Recognition of a WXG100 protein by a helical minibinder

The surface covered by the binder was a long, mostly helical face of a WXG100 family type VII secretion target from Streptomyces mirabilis. Nonpolar side chains ran along it, interspersed with glutamines and bordered by charged residues.

Target: MTAQYSMTFAQVNAVVQDLFAASRSIQEEMQKLDGDVKRLMSQWDGSAVEAYGVAQRDWNQAIATQMTTLQSAGSTLEAVAGNTLRVEQQNTAMFGGR

Starting binder: MRRRRRRARRRRRDDDDDDRDDDDELIERIRFRRKRILSENREAVEKLLELLEYARKTGNEDAGKLSRKVEELKAFNKSTYDEQ

Structure prediction before any mutation:
């Protein structure tokens, strides 16, 4: 029984670690993207360069918000795993079944 | 909302052509990095969806909270991708 829902504490923690690794990898890619954008903009001038820079900042803000939401989802996921384990242990100990 | 934004026109008078040969390579690299960022985010959301499905099967009350956060992540990713 217990092994069948193998989304146990250990598996949930592995996914949480994957989410943090993805967040870090995305931040590294955003830094490379920012460098590429700066290089491209250095080849331009005038008002078009300024508009492009604003769009890049909007993109950066959107991704940062997304990363915060991913971290919040990871915390919720840990709570889900903890509650699931406790309910299974109580059911097995008290009633011998579900 | 955010319509695709073409690169700004080149206005430098340093004897550069405004053809897109070399600048297009840099623009394409930028597009590729944005796609990679969105792809990594999508993979993370998919892993959350798999675990959410198992959490619902166990009757866990917190599964509803996780589902709402996942929907926020999916809606954001879709909106950002379509407008670029």

The 84-residue binder laid its second and third helices along this face. Each mutant was made from the best design so far, called the current lead, and compared with it. All structures and outcomes were computed, and none was confirmed by experiment.

In the R12->I/R33->Y mutant, the predicted bond with the target was weaker than in the starting design, and the complex could not be placed with confidence. Binder R12 had made no lasting contact, whereas R33 had formed salt bridges with target E29 and D36 and lain against K32 and L33. Tyrosine cannot supply that positive charge, a plausible cause, although the substitutions were not tested separately.

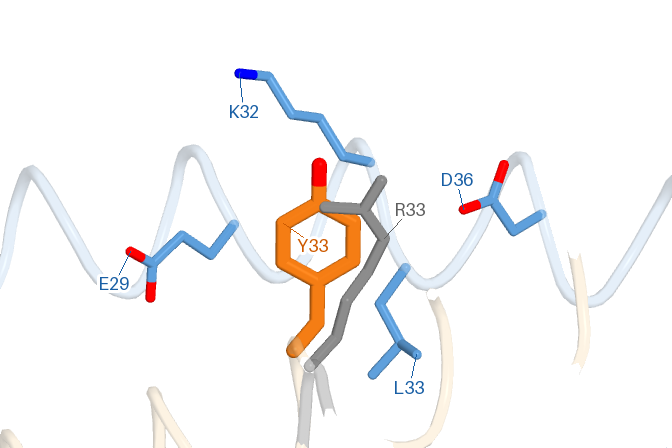
R33->Y near target E29, K32, L33 and D36, with the old side chain gray, the new one orange and target residues blue. Each close-up shows one of several predicted models, with close polar atoms joined by dashes; only those that persist from model to model count as bonds in the text.

The modelled grip of N41->S/Q84->N was about as tight as before. Serine kept the hydrogen bond that binder N41 had made to target Q66, and position 84 gave up only a marginal touch on target W59. The starting design remained the lead.

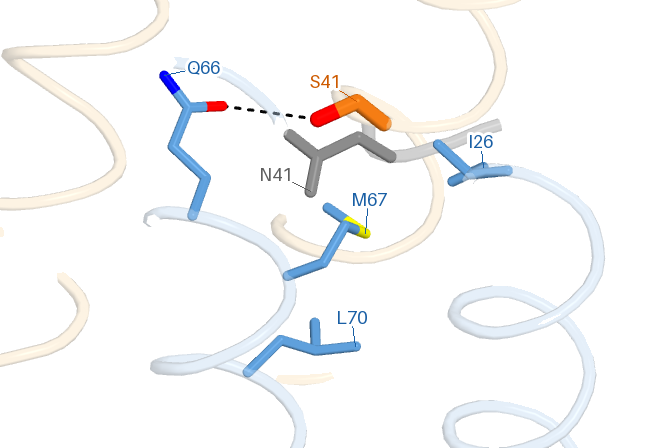
N41->S near target I26, Q66, M67 and L70.

Relative to the current lead, R33->E/K65->M weakened the predicted association. Glutamate still rested on target L33, but lost the salt bridges and placed a negative charge near target D36. Methionine only grazed target T76, against which binder K65 had packed. Both pairs that removed R33 had thus done worse, suggesting that this acidic patch favors a cation.

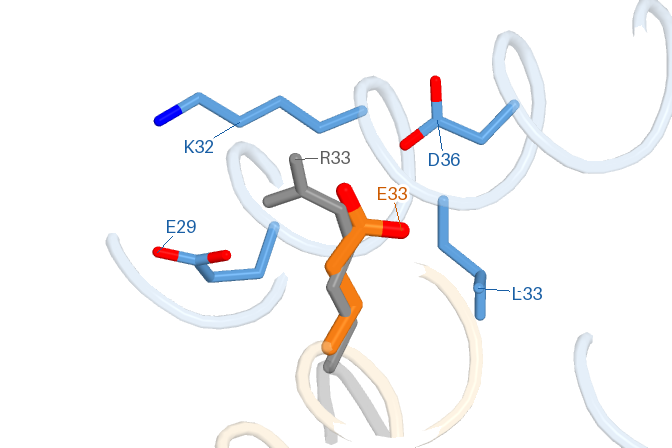
R33->E near target E29, K32, L33 and D36.

Once A8->V/R10->F was in the sequence, the expected affinity was essentially unchanged, and the pair was not kept. Binder position 8 made no steady contact as either residue, and phenylalanine did not retain the contact of R10 with target W44. That contact from the first helix appeared dispensable.

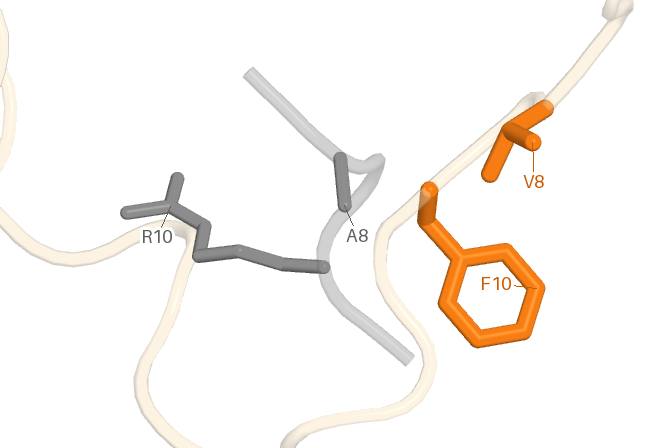
A8->V/R10->F, with the old binder laid onto the new pose and no target residue close enough to draw.

In the A8->D/I30->Y mutant, the computed bond was far weaker, and no reliable pose emerged. Binder I30 had nestled among target L33, D36, V37 and L40, a largely nonpolar site that a bulky phenol may not fit. Since A8 lay off the interface, position 30 was the likelier cause, though an aspartate in the first helix could not be excluded.

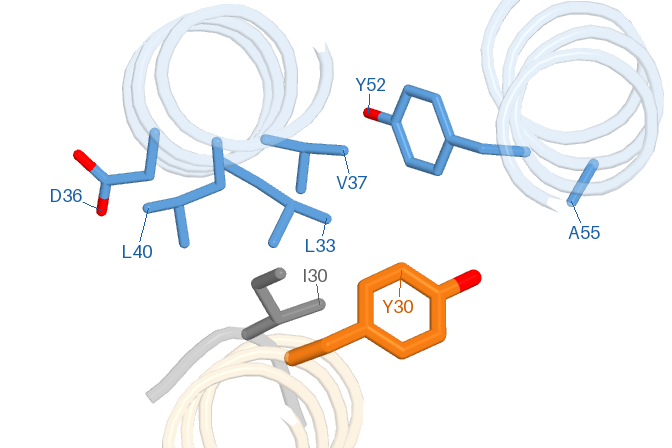
I30->Y near target L33, D36, V37, L40, Y52 and A55.

The predicted grip of N41->L was tighter than before. Binder N41 had hydrogen-bonded to target Q66; leucine packed against that residue and also reached target I26. Covering nonpolar surface apparently outweighed a hydrogen bond that either asparagine or serine could provide. This mutant became the current lead.

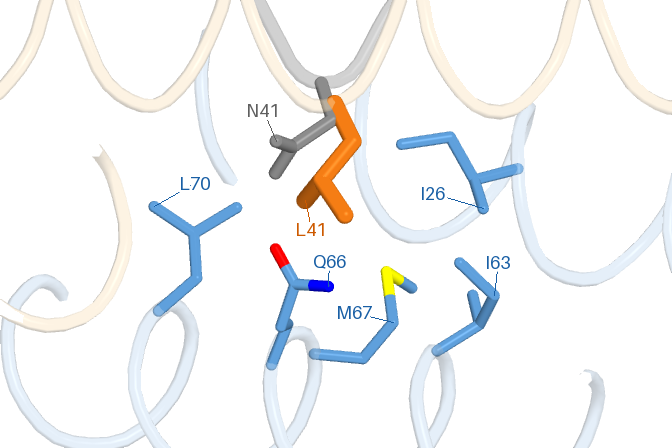
N41->L near target I26, I63, Q66, M67 and L70.

Relative to that lead, R34->F greatly weakened the predicted association and left the binding arrangement uncertain. Binder R34 had lain against target L33 and W59 while hydrogen-bonding to Q56. Arginine combines a flexible hydrocarbon stem with a polar tip, and a rigid ring presumably could not serve both roles.

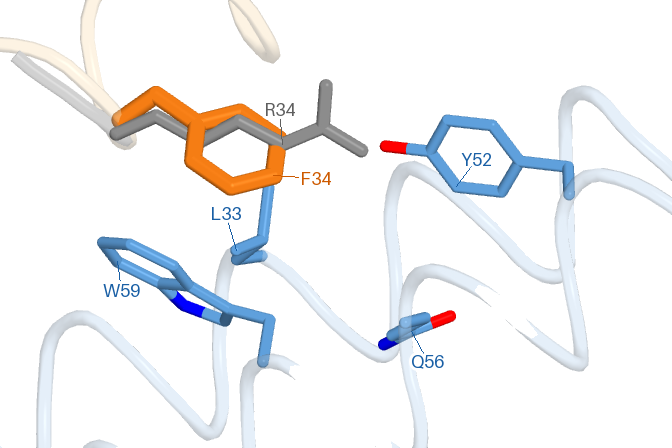
R34->F near target L33, Y52, Q56 and W59.

With R29->Y/L52->Q in place, the expected affinity stayed about the same, and the lead was retained. Tyrosine lost the salt bridge of binder R29 to target D36, but also removed a positive charge near target R39, so the effects may have cancelled. Glutamine gave up the contact of binder L52 with target L77 at no evident net cost.

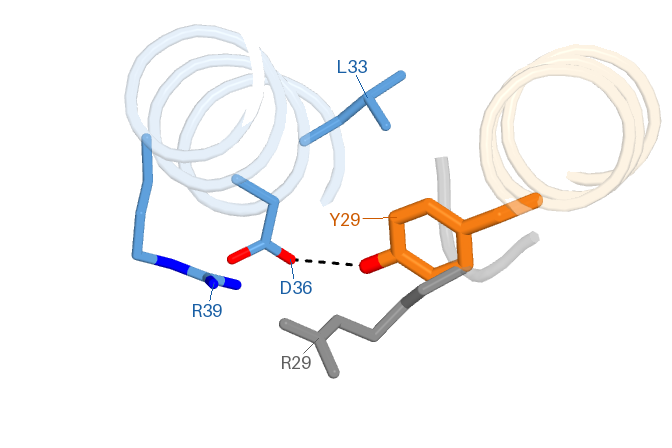
R29->Y near target L33, D36 and R39.

In the R29->E/L73->F mutant, the modelled bond was weaker than in the current lead. Phenylalanine packed against target Q66 and T69, as binder L73 had. Glutamate, unlike the earlier tyrosine, turned the attraction to target D36 into a like-charge encounter. Repulsion was a reasonable explanation, although the larger ring might also have contributed.

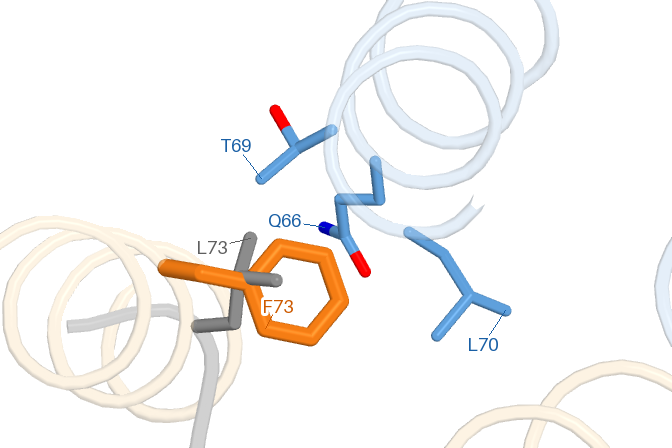
L73->F near target Q66, T69 and L70.

The computed grip of R36->H/Y54->L was hardly tighter or looser than before, and neither substitution was carried forward. Histidine lay against target E29 as binder R36 had, while leucine kept the contact of binder Y54 with target M7 but not with S6. Both positions seemed tolerant.

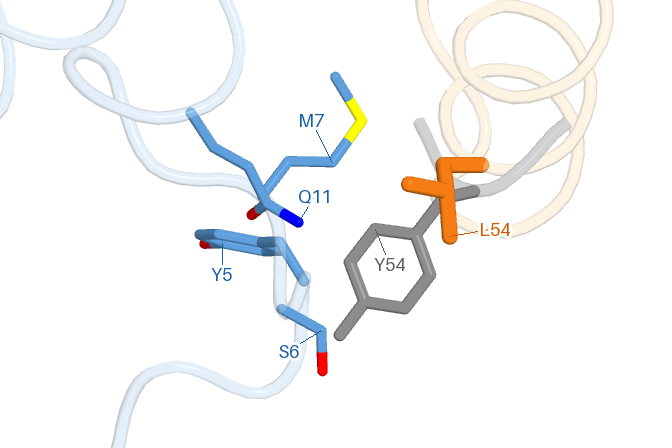
Y54->L near target Y5, S6, M7 and Q11.

Relative to the current lead, R2->F/I27->L did not appreciably alter the predicted association and was set aside. Binder position 2 remained without a steady partner, and leucine took over the packing of binder I27 on target L40, a conservative exchange.

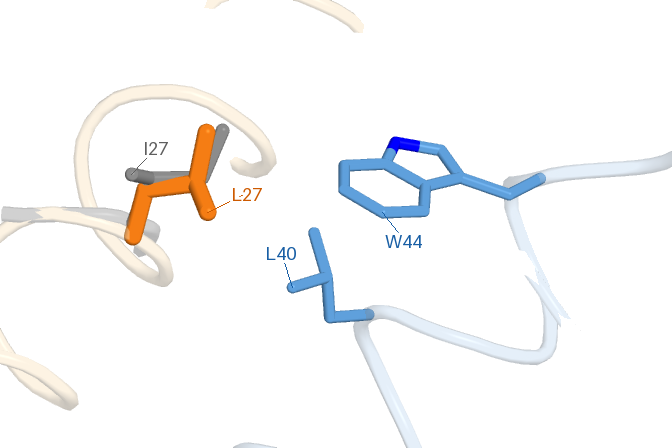
I27->L near target L40 and W44.

Once I27->Q/L66->M was in the sequence, the expected affinity was much higher. Glutamine still rested on target L40. Binder L66 had contacted target T76, whereas the more flexible methionine settled against S72 and A73, whose small side chains leave room for a close approach. Binder L48 also gained target V15, and A55 gained V80, while Y54 left S6 and M7. These shifts suggested better seating of the helices, but neither substitution could be credited alone. Both entered the lead.

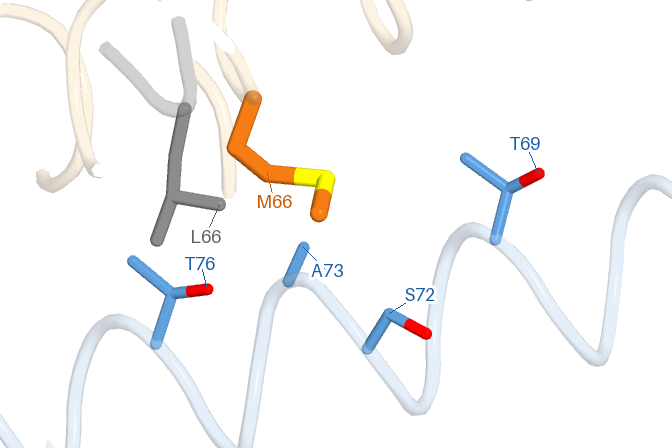
L66->M near target T69, S72, A73 and T76.

In the L26->M mutant, the predicted bond was about as strong as in the new lead, which was kept. Methionine covered target D36, R39 and L40 just as leucine had, so either aliphatic chain appeared adequate.

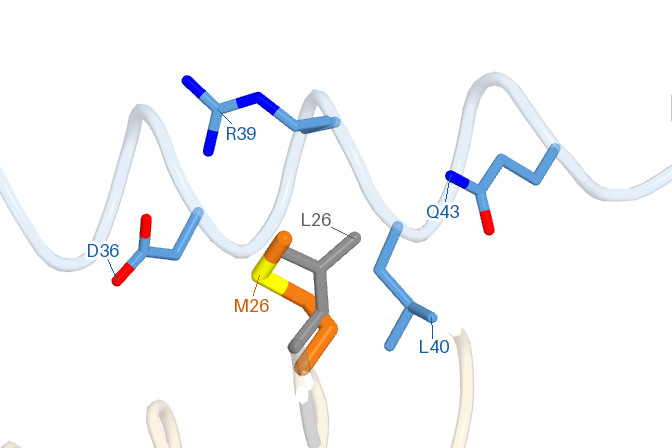
L26->M near target D36, R39, L40 and Q43.

The modelled grip of V45->Q/Y54->R was tighter than before. Glutamine preserved the packing of binder V45 on target L70 and added a hydrogen bond to target Q66. Binder Y54 had by now only brushed target T8, whereas arginine hydrogen-bonded to Q11. Either long polar side chain, or both, may have produced the gain, and the pair was carried forward.

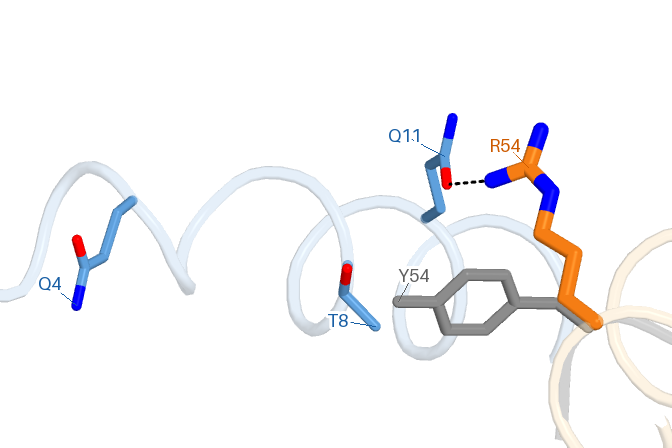
Y54->R near target Q4, T8 and Q11.

Relative to this lead, L52->V/F76->L greatly weakened the predicted association. The shorter valine scarcely reached target L77, and binder L48 and M66 lost contacts with target V15 and S72, respectively. Yet leucine at binder position 76 packed on target T65 and Q66, where phenylalanine had only skimmed A62 and Q66. Because the L77 contact had earlier been lost without evident harm, the contacts did not readily explain so large a drop.

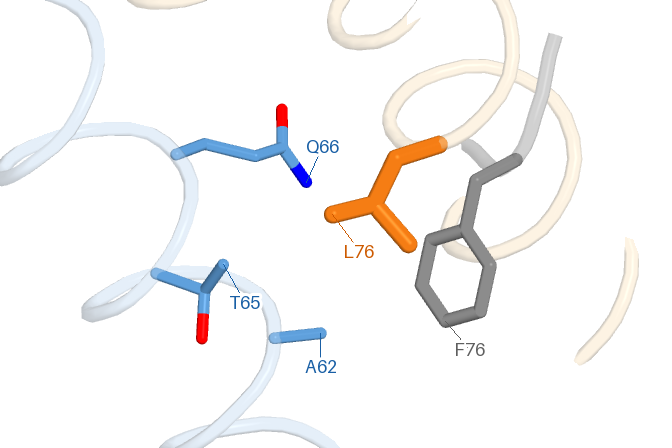
F76->L near target A62, T65 and Q66.

With K47->L/L52->E in the sequence, the expected affinity was much lower. Leucine kept the contact of binder K47 with target V15 and added L19, but forfeited the salt bridge to D18. Glutamate at position 52 left target L77, and binder Q45 and L48 lost their packing on target L70. The missing salt bridge and a new charge beside nonpolar surface were both plausible causes.

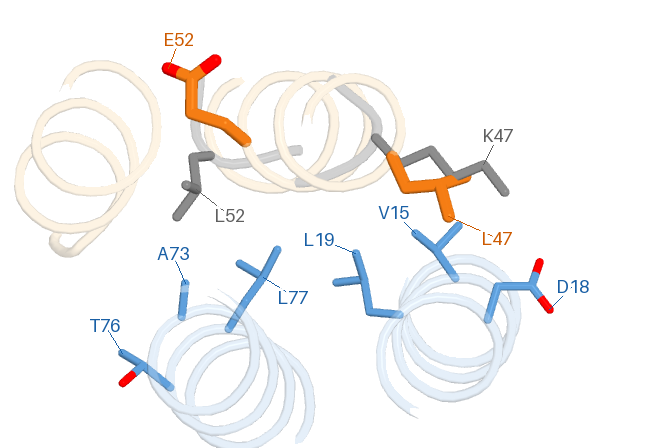
K47->L/L52->E near target V15, D18, L19, A73, T76 and L77.

The best design overall carried I27->Q/N41->L/V45->Q/Y54->R/L66->M. It was predicted to bind far better than the starting design, with a confidently modelled interface.

Final binder: MRRRRRRARRRRRDDDDDDRDDDDELQERIRFRRKRILSELREAQEKLLELLERARKTGNEDAGKMSRKVEELKAFNKSTYDEQ

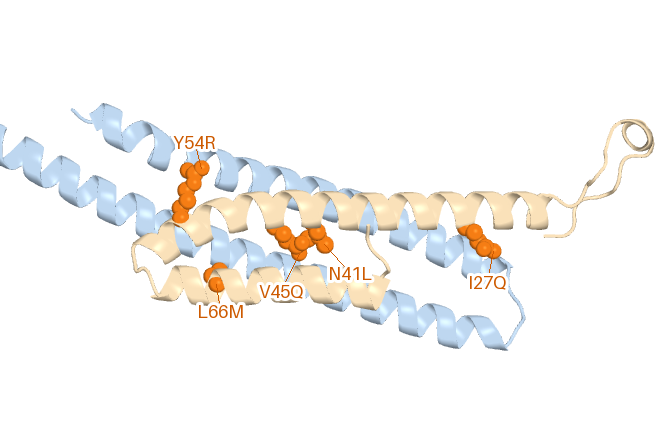
The final complex, with the target pale blue, the binder pale orange and side chains that differ from the start as orange spheres.

Taken together, the predictions favored an aliphatic core: binder I30 among target L33, V37 and L40, and L41 against target I26, I63 and M67, supported by the untested I37, L48 and L51. Around it they favored binder R34 reaching past target W59 to Q56 and, on evidence from paired substitutions, R33 facing target E29 and D36 and K47 facing D18. They also favored methionine at binder position 66 together with glutamine at 27, and Q45 together with R54 as hydrogen-bond partners for target Q66 and Q11. They disfavored phenylalanine at binder position 34 and, less certainly, tyrosine at 30 or 33, glutamate at 29 or 33 near target D36, and the pairs that placed valine or glutamate at 52.